Researcher: What is the target?

Modeller: Replication factor A protein 3 from Chytridiomycetes, possibly just one domain of it. The structures and outcomes we discuss are computed predictions, with no experimental check.

Researcher: The target sequence is: MNTPRVNSELIGNFKGKTVRIVGRVLSSMEDGTTILESSDGGQVKVKLTSTNGFQQDLYVEVIGKVESDMSIIESSTVEFGDAMDIDSYNKMVLLSLQFPDLF

The starting binder, a nanobody, is: QVQLVQSGGGLVQAGGSLRLSCAASVRISSLLFIGWYRQAPGKQRELVADIIIGGILEYADSGKGRFTISRDNAKNTVYLQMNRLKPEDTAVYYCHAAWLEGIFQTAWGQGTQVTVSS

Where does it sit?

Modeller: Numbering each chain sequentially, it covers the target's helical residues Ser88, Tyr89, Lys91, Met92 and Leu95, along with nearby Asp85, Phe99, Leu102 and Phe103. All three CDR loops contribute, largely through hydrophobic side chains, while the binder's Asp50 and Glu58 form salt bridges with target Lys91.

Researcher: The first round changes binder phenylalanine 33 to glutamate and isoleucine 56 to serine. Phe33, in CDR1, rests on target Ser88, Lys91 and Leu95; Ile56, in CDR2, on Phe99. Which is predicted to bind more tightly, variant or starting design?

Modeller: The starting design. Neither new residue keeps a steady contact. Lost hydrophobic packing probably explains it, though either substitution could be responsible.

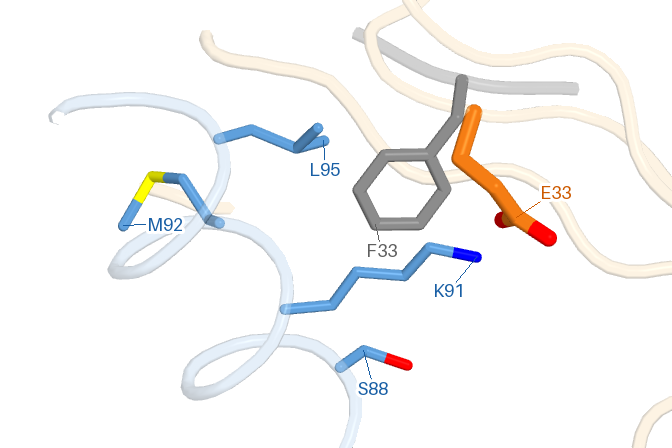
Phenylalanine 33 to glutamate near target Ser88, Lys91, Met92 and Leu95, with the old side chain gray, the new one orange and target residues blue. In every panel, a dashed line is a polar contact in that particular model; the text goes by what most predictions agree on, which may be fewer bonds.

Researcher: Next is binder isoleucine 103 to leucine, in CDR3, where the isoleucine only grazes target Phe80. How would you categorise it?

Modeller: As affinity-enhancing in the prediction, so it becomes the current lead. Leu103 packs against the target's strand residues Val78 and Phe80. Leucine branches farther from the backbone, which may improve its reach.

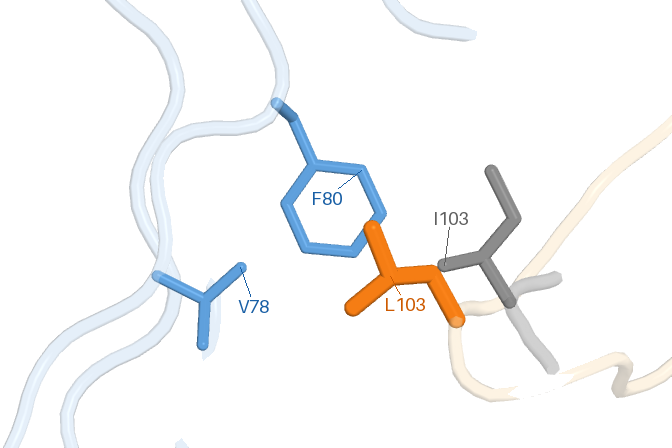
Isoleucine 103 to leucine beside target Val78 and Phe80.

Researcher: Binder Ile52, in CDR2, touches target Leu95, and Phe104, in CDR3, lies against Ser88, Tyr89 and Met92. What happens with isoleucine 52 to valine plus phenylalanine 104 to leucine?

Modeller: Predicted binding gets weaker. Both keep their partners, but binder His96 loses a hydrogen bond to target Ser88, and Leu103 leaves Val78. Smaller side chains may let CDR3 shift, although their effects can't be separated here.

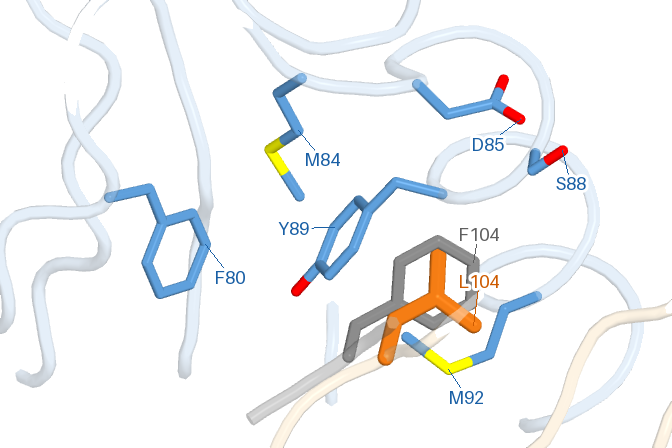
Phenylalanine 104 to leucine among target Ser88, Tyr89 and Met92.

Researcher: Binder Ile53, in CDR2, packs against target Leu102 and Phe103. Tell me plainly whether isoleucine 53 to glutamate helps or harms.

Modeller: It harms predicted binding. Glu53 hardly reaches those residues, probably because a carboxylate prefers water to a hydrophobic patch.

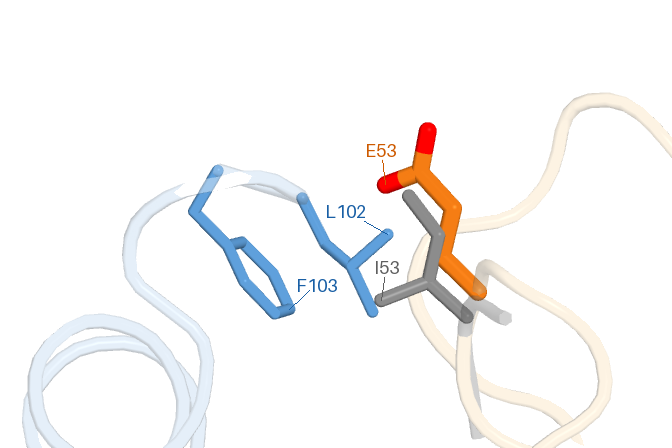
Isoleucine 53 to glutamate near target Leu102 and Phe103.

Researcher: Take binder phenylalanine 33 to tyrosine with phenylalanine 104 to threonine. The original rings flank target Ser88, one reaching Lys91 and Leu95, the other Tyr89 and Met92. Does this strengthen the hold?

Modeller: No, predicted binding is far weaker, and no reliable bound arrangement emerges. Adding polarity at both positions while removing a ring may disrupt the packing, but neither substitution can be singled out.

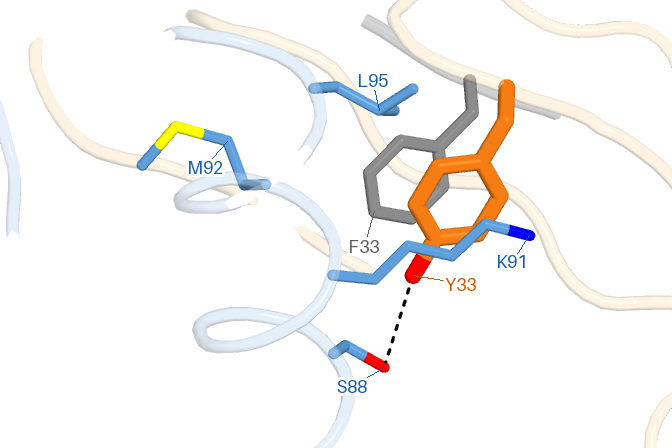
Phenylalanine 33 to tyrosine, with target Ser88, Lys91, Met92 and Leu95.

Researcher: Can I order binder phenylalanine 104 to tyrosine, at the contact with target Ser88, Tyr89 and Met92, without worrying about losing binding?

Modeller: No, binding is predicted to drop sharply. Tyr104 keeps those neighbours and hydrogen-bonds to Ser88, including its backbone. However, binder His96 loses its bond to Ser88, Leu32 leaves target Met92, and Ile53 leaves Leu102. Accommodating the hydroxyl seems to displace the binder, costing more than it gains.

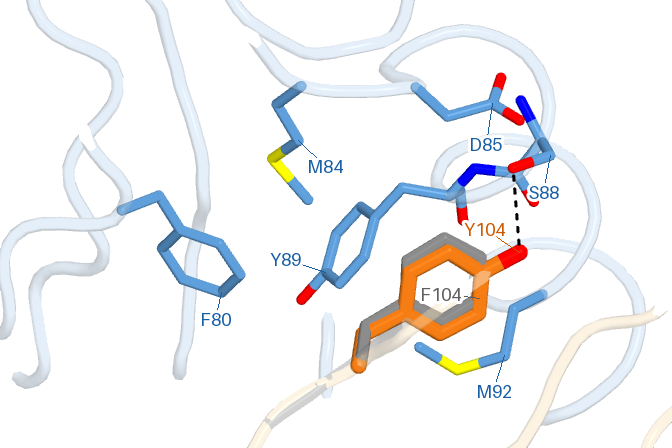
Phenylalanine 104 to tyrosine among target Ser88, Tyr89 and Met92.

Researcher: Now binder phenylalanine 33 to arginine, replacing the ring against target Ser88, Lys91 and Leu95. Which binds more tightly, this or the current lead?

Modeller: The current lead, by a wide predicted margin. The variant has no dependable placement on the target. Arginine would put positive charge beside Lys91 and remove the ring's packing, both plausible penalties.

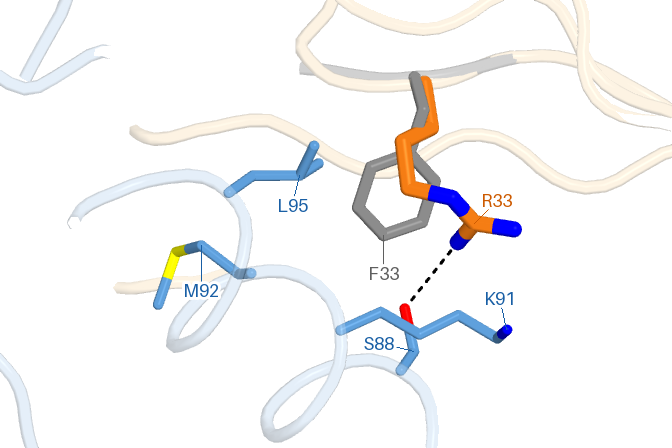
Phenylalanine 33 to arginine, with target Ser88, Lys91, Met92 and Leu95.

Researcher: How would you categorise binder phenylalanine 104 to methionine, again at target Ser88, Tyr89 and Met92?

Modeller: Affinity-neutral in the prediction, so the current lead stays. Met104 touches the same residues. A long, flexible, nonpolar chain can apparently fill this space without being aromatic.

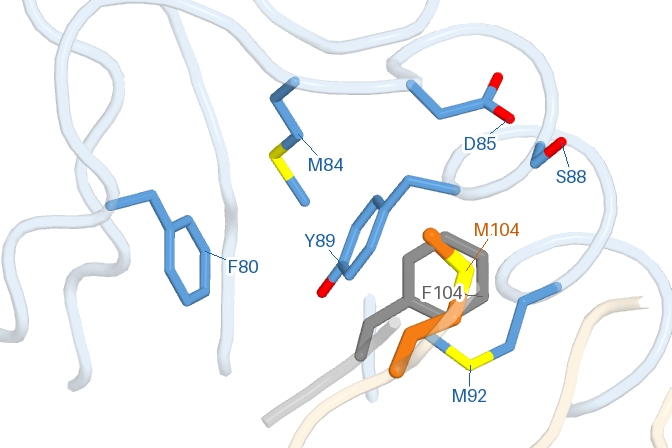
Phenylalanine 104 to methionine among target Ser88, Tyr89 and Met92.

Researcher: What happens if we go with binder isoleucine 52 to alanine, where it touches target Leu95?

Modeller: Predicted binding is roughly unchanged, and Ile52 stays. Ala52 still touches Leu95, and binder Ile53 now does too, perhaps making up for the lost bulk.

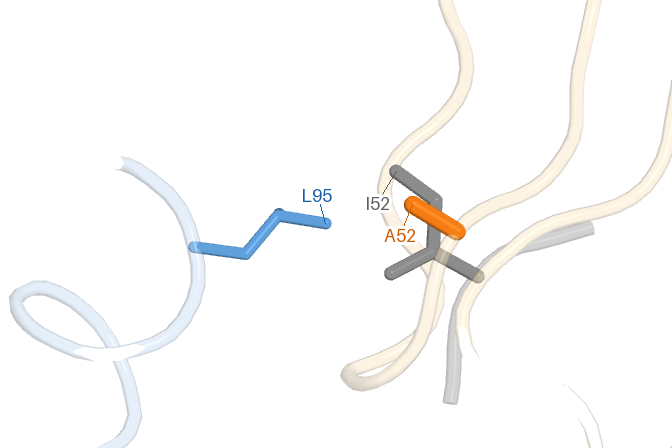
Isoleucine 52 to alanine beside target Leu95.

Researcher: Binder Leu32, in CDR1, rests on target Met92 and Phe103, and binder Leu103 on Val78 and Phe80. Does leucine 32 to asparagine with leucine 103 to isoleucine help or harm?

Modeller: It harms, according to the prediction. Asn32 keeps its neighbours and binder Leu100 gains target Arg5, but Ile103 loses Val78. Undoing the earlier substitution probably contributes, and a polar amide among hydrophobic residues may add to the cost.

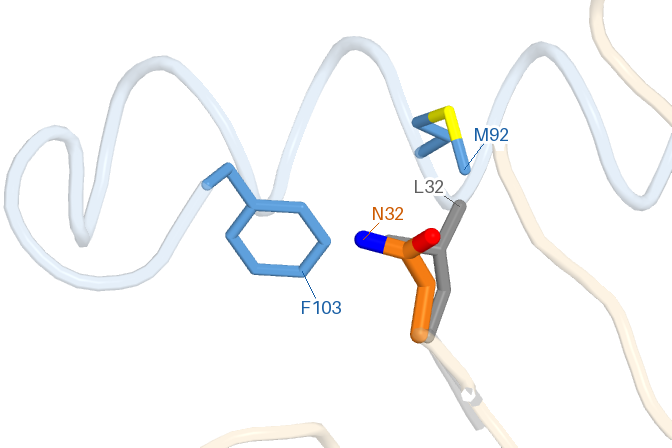
Leucine 32 to asparagine beside target Met92 and Phe103.

Researcher: Does binder isoleucine 52 to leucine, at the contact with target Leu95, strengthen the hold?

Modeller: No, predicted binding stays about where it was, and the current lead is kept. Leu52 touches Leu95, again joined by binder Ile53. This position seems to accept different nonpolar shapes.

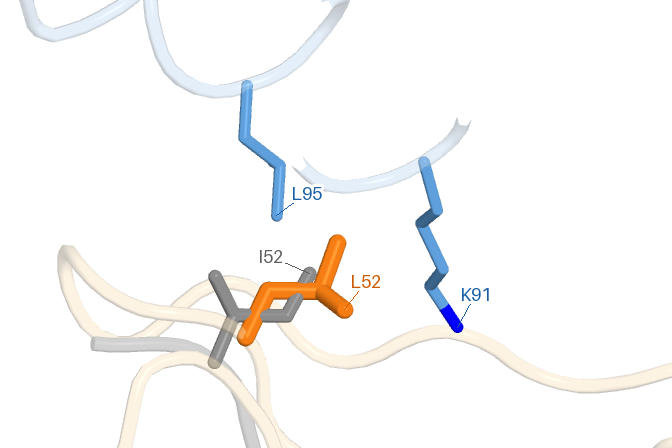
Isoleucine 52 to leucine near target Lys91 and Leu95.

Researcher: Binder Leu100, in CDR3, touches target Met92, as does Phe104 alongside Ser88 and Tyr89. Can I order leucine 100 to methionine with phenylalanine 104 to valine without losing binding?

Modeller: No, expect a large drop. Both retain their partners, but binder Phe33 leaves target Leu95, and His96 loses its hydrogen bonds to Asp85 and Ser88. Valine may be too short to support the loop, though Met100's share is unknown.

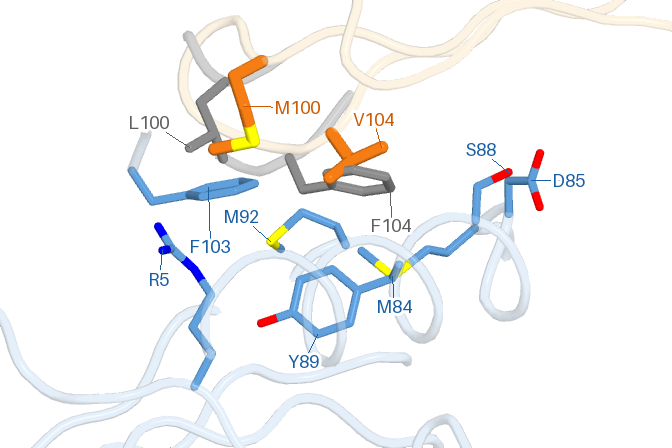
Phenylalanine 104 to valine and leucine 100 to methionine near target Arg5, Ser88, Tyr89, Met92 and Phe103.

Researcher: Consider binder phenylalanine 33 to tyrosine with isoleucine 52 to asparagine. Both originals touch target Leu95, and Phe33 also meets Ser88 and Lys91. Which binds more tightly, variant or current lead?

Modeller: The prediction favors the current lead. Tyr33 hydrogen-bonds to Ser88 and stays against Lys91 but leaves Leu95, which Asn52 still touches. The binder also loses Glu58's salt bridge to Lys91, His96's bond to Asp85 and Ile53's contact with target Phe103. Together, the polar groups appear to unsettle the wider interface.

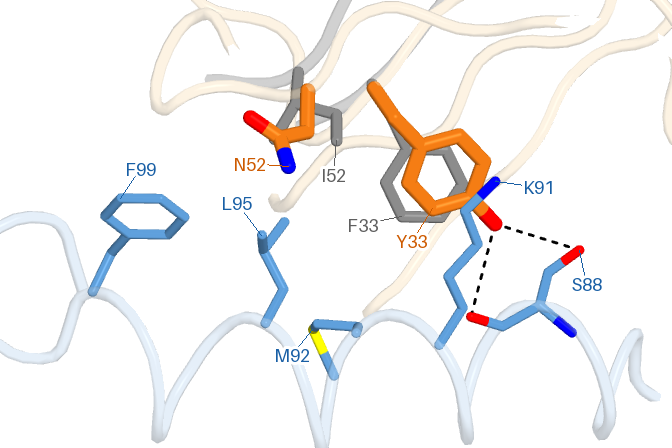
Phenylalanine 33 to tyrosine and isoleucine 52 to asparagine near target Ser88, Lys91, Leu95 and Phe99.

Researcher: Categorise binder phenylalanine 104 to lysine, replacing the ring against target Ser88, Tyr89 and Met92.

Modeller: Strongly affinity-reducing in the prediction, with no trustworthy docked structure. Lysine is long and flexible like methionine, so the likely problem is burying its charge.

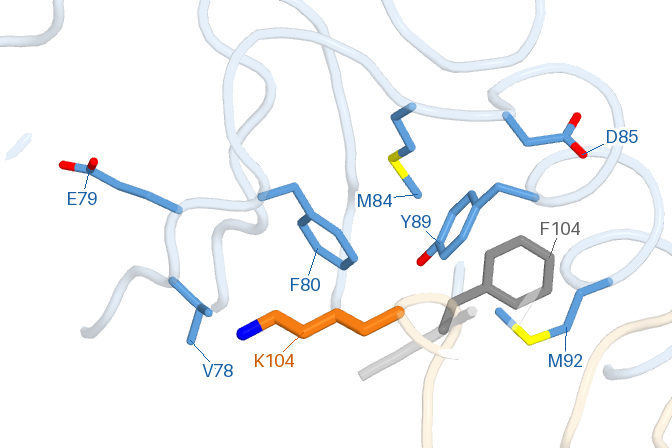
Phenylalanine 104 to lysine, overlaid on the earlier design's pose, near target Phe80, Met84, Asp85, Tyr89 and Met92.

Researcher: Binder Leu57, in CDR2, has no steady contact with the target. What happens with leucine 57 to alanine?

Modeller: Predicted binding improves, making this the current lead, with Leu103 carried along. Ala57 makes no steady contact either, so the contacts don't explain the gain.

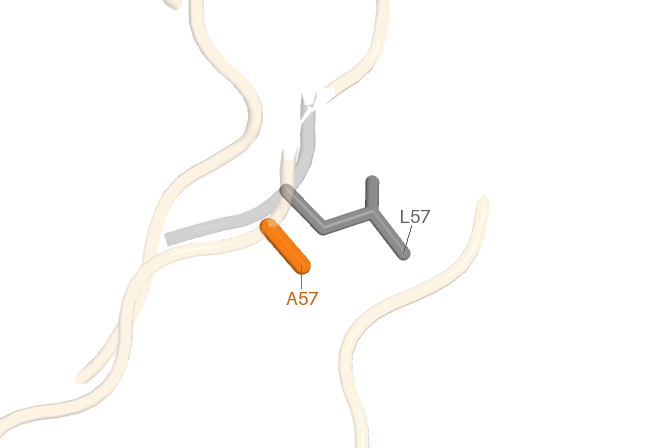
Leucine 57 to alanine, with no target residue close enough to draw.

Researcher: Binder Ile53 now lies against target Phe99, Leu102 and Phe103, and binder Leu103 against Val78 and Phe80. Plainly, does isoleucine 53 to tyrosine with leucine 103 to valine help or harm?

Modeller: It harms predicted binding greatly. Tyr53 keeps only Leu102, Val103 has no steady contact, and binder Ile56 loses target Phe99. Tyrosine may be too bulky and valine too short, but their costs can't be separated.

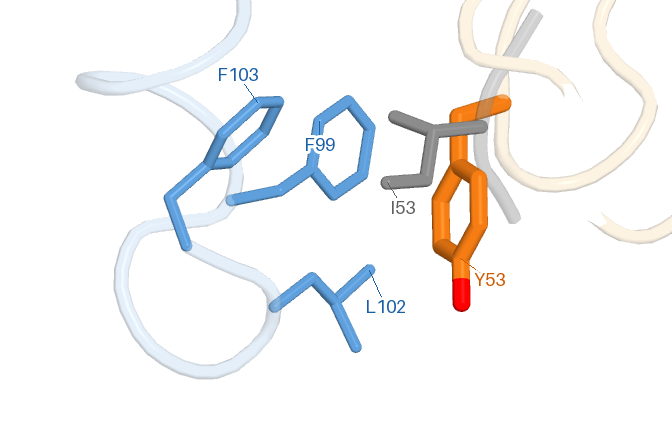
Isoleucine 53 to tyrosine near target Phe99, Leu102 and Phe103.

Researcher: In the binder's CDR1, Ser29 has no steady contact, while Leu32 touches target Met92 and Phe103. Does serine 29 to phenylalanine with leucine 32 to isoleucine strengthen the hold?

Modeller: Yes, it strengthens predicted binding and becomes the current lead. Phe29 makes no steady contact, and Ile32 keeps leucine's partners. The binder's framework Trp108 gains a hydrogen bond to target Asp85, while Phe33 leaves Leu95. The binder may settle slightly differently, but neither substitution can take the credit alone.

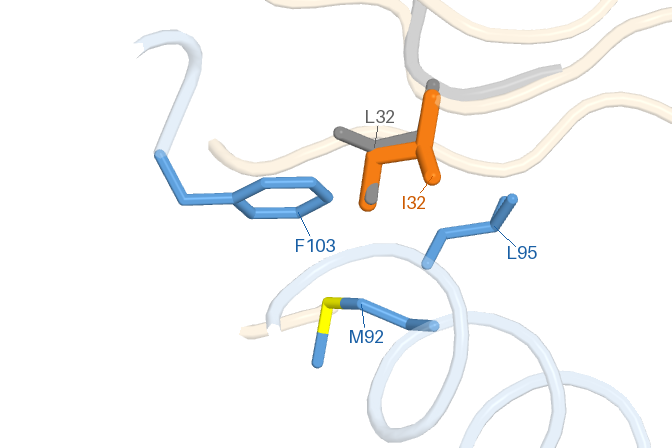
Leucine 32 to isoleucine near target Met92, Leu95 and Phe103.

Researcher: Which design is best overall?

Modeller: That one, carrying serine 29 to phenylalanine, leucine 32 to isoleucine, leucine 57 to alanine and isoleucine 103 to leucine. It is predicted to bind far better than the start, with a confidently modelled interface.

Its sequence is: QVQLVQSGGGLVQAGGSLRLSCAASVRIFSLIFIGWYRQAPGKQRELVADIIIGGIAEYADSGKGRFTISRDNAKNTVYLQMNRLKPEDTAVYYCHAAWLEGLFQTAWGQGTQVTVSS

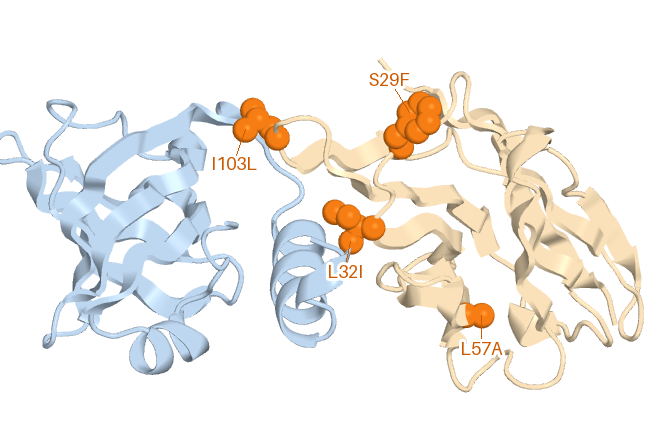
The final complex, with the target pale blue, the binder pale orange and side chains that differ from the start as orange spheres.

Researcher: So what does this target want from a binder?

Modeller: The predictions favor well-fitted hydrophobic packing. Binder position 104 needs a large nonpolar side chain, phenylalanine or methionine, against target Ser88, Tyr89 and Met92. Phenylalanine suits position 33, beside target Ser88 and Lys91, and leucine at binder 103 reaches target Val78 and Phe80. The binder's Ile32, Ile53, Ile56 and Leu100 together cover target Met92, Phe99, Leu102 and Phe103, while position 52 accepts alanine, leucine or isoleucine against Leu95.

Around that core, the favored design keeps binder Asp50 and Glu58 paired with target Lys91, and His96, Thr106 and Trp108 bonded to Asp85, with His96 also reaching Ser88. It includes Ala57 and Phe29 too, although neither steadily touches the target.

The predictions argue against charge at binder positions 33, 53 and 104, and against tyrosine at 104, despite its added hydrogen bonding. Shorter side chains at binder 103 or 104, and asparagine at 32 or 52, also look risky, though that evidence comes only from paired substitutions.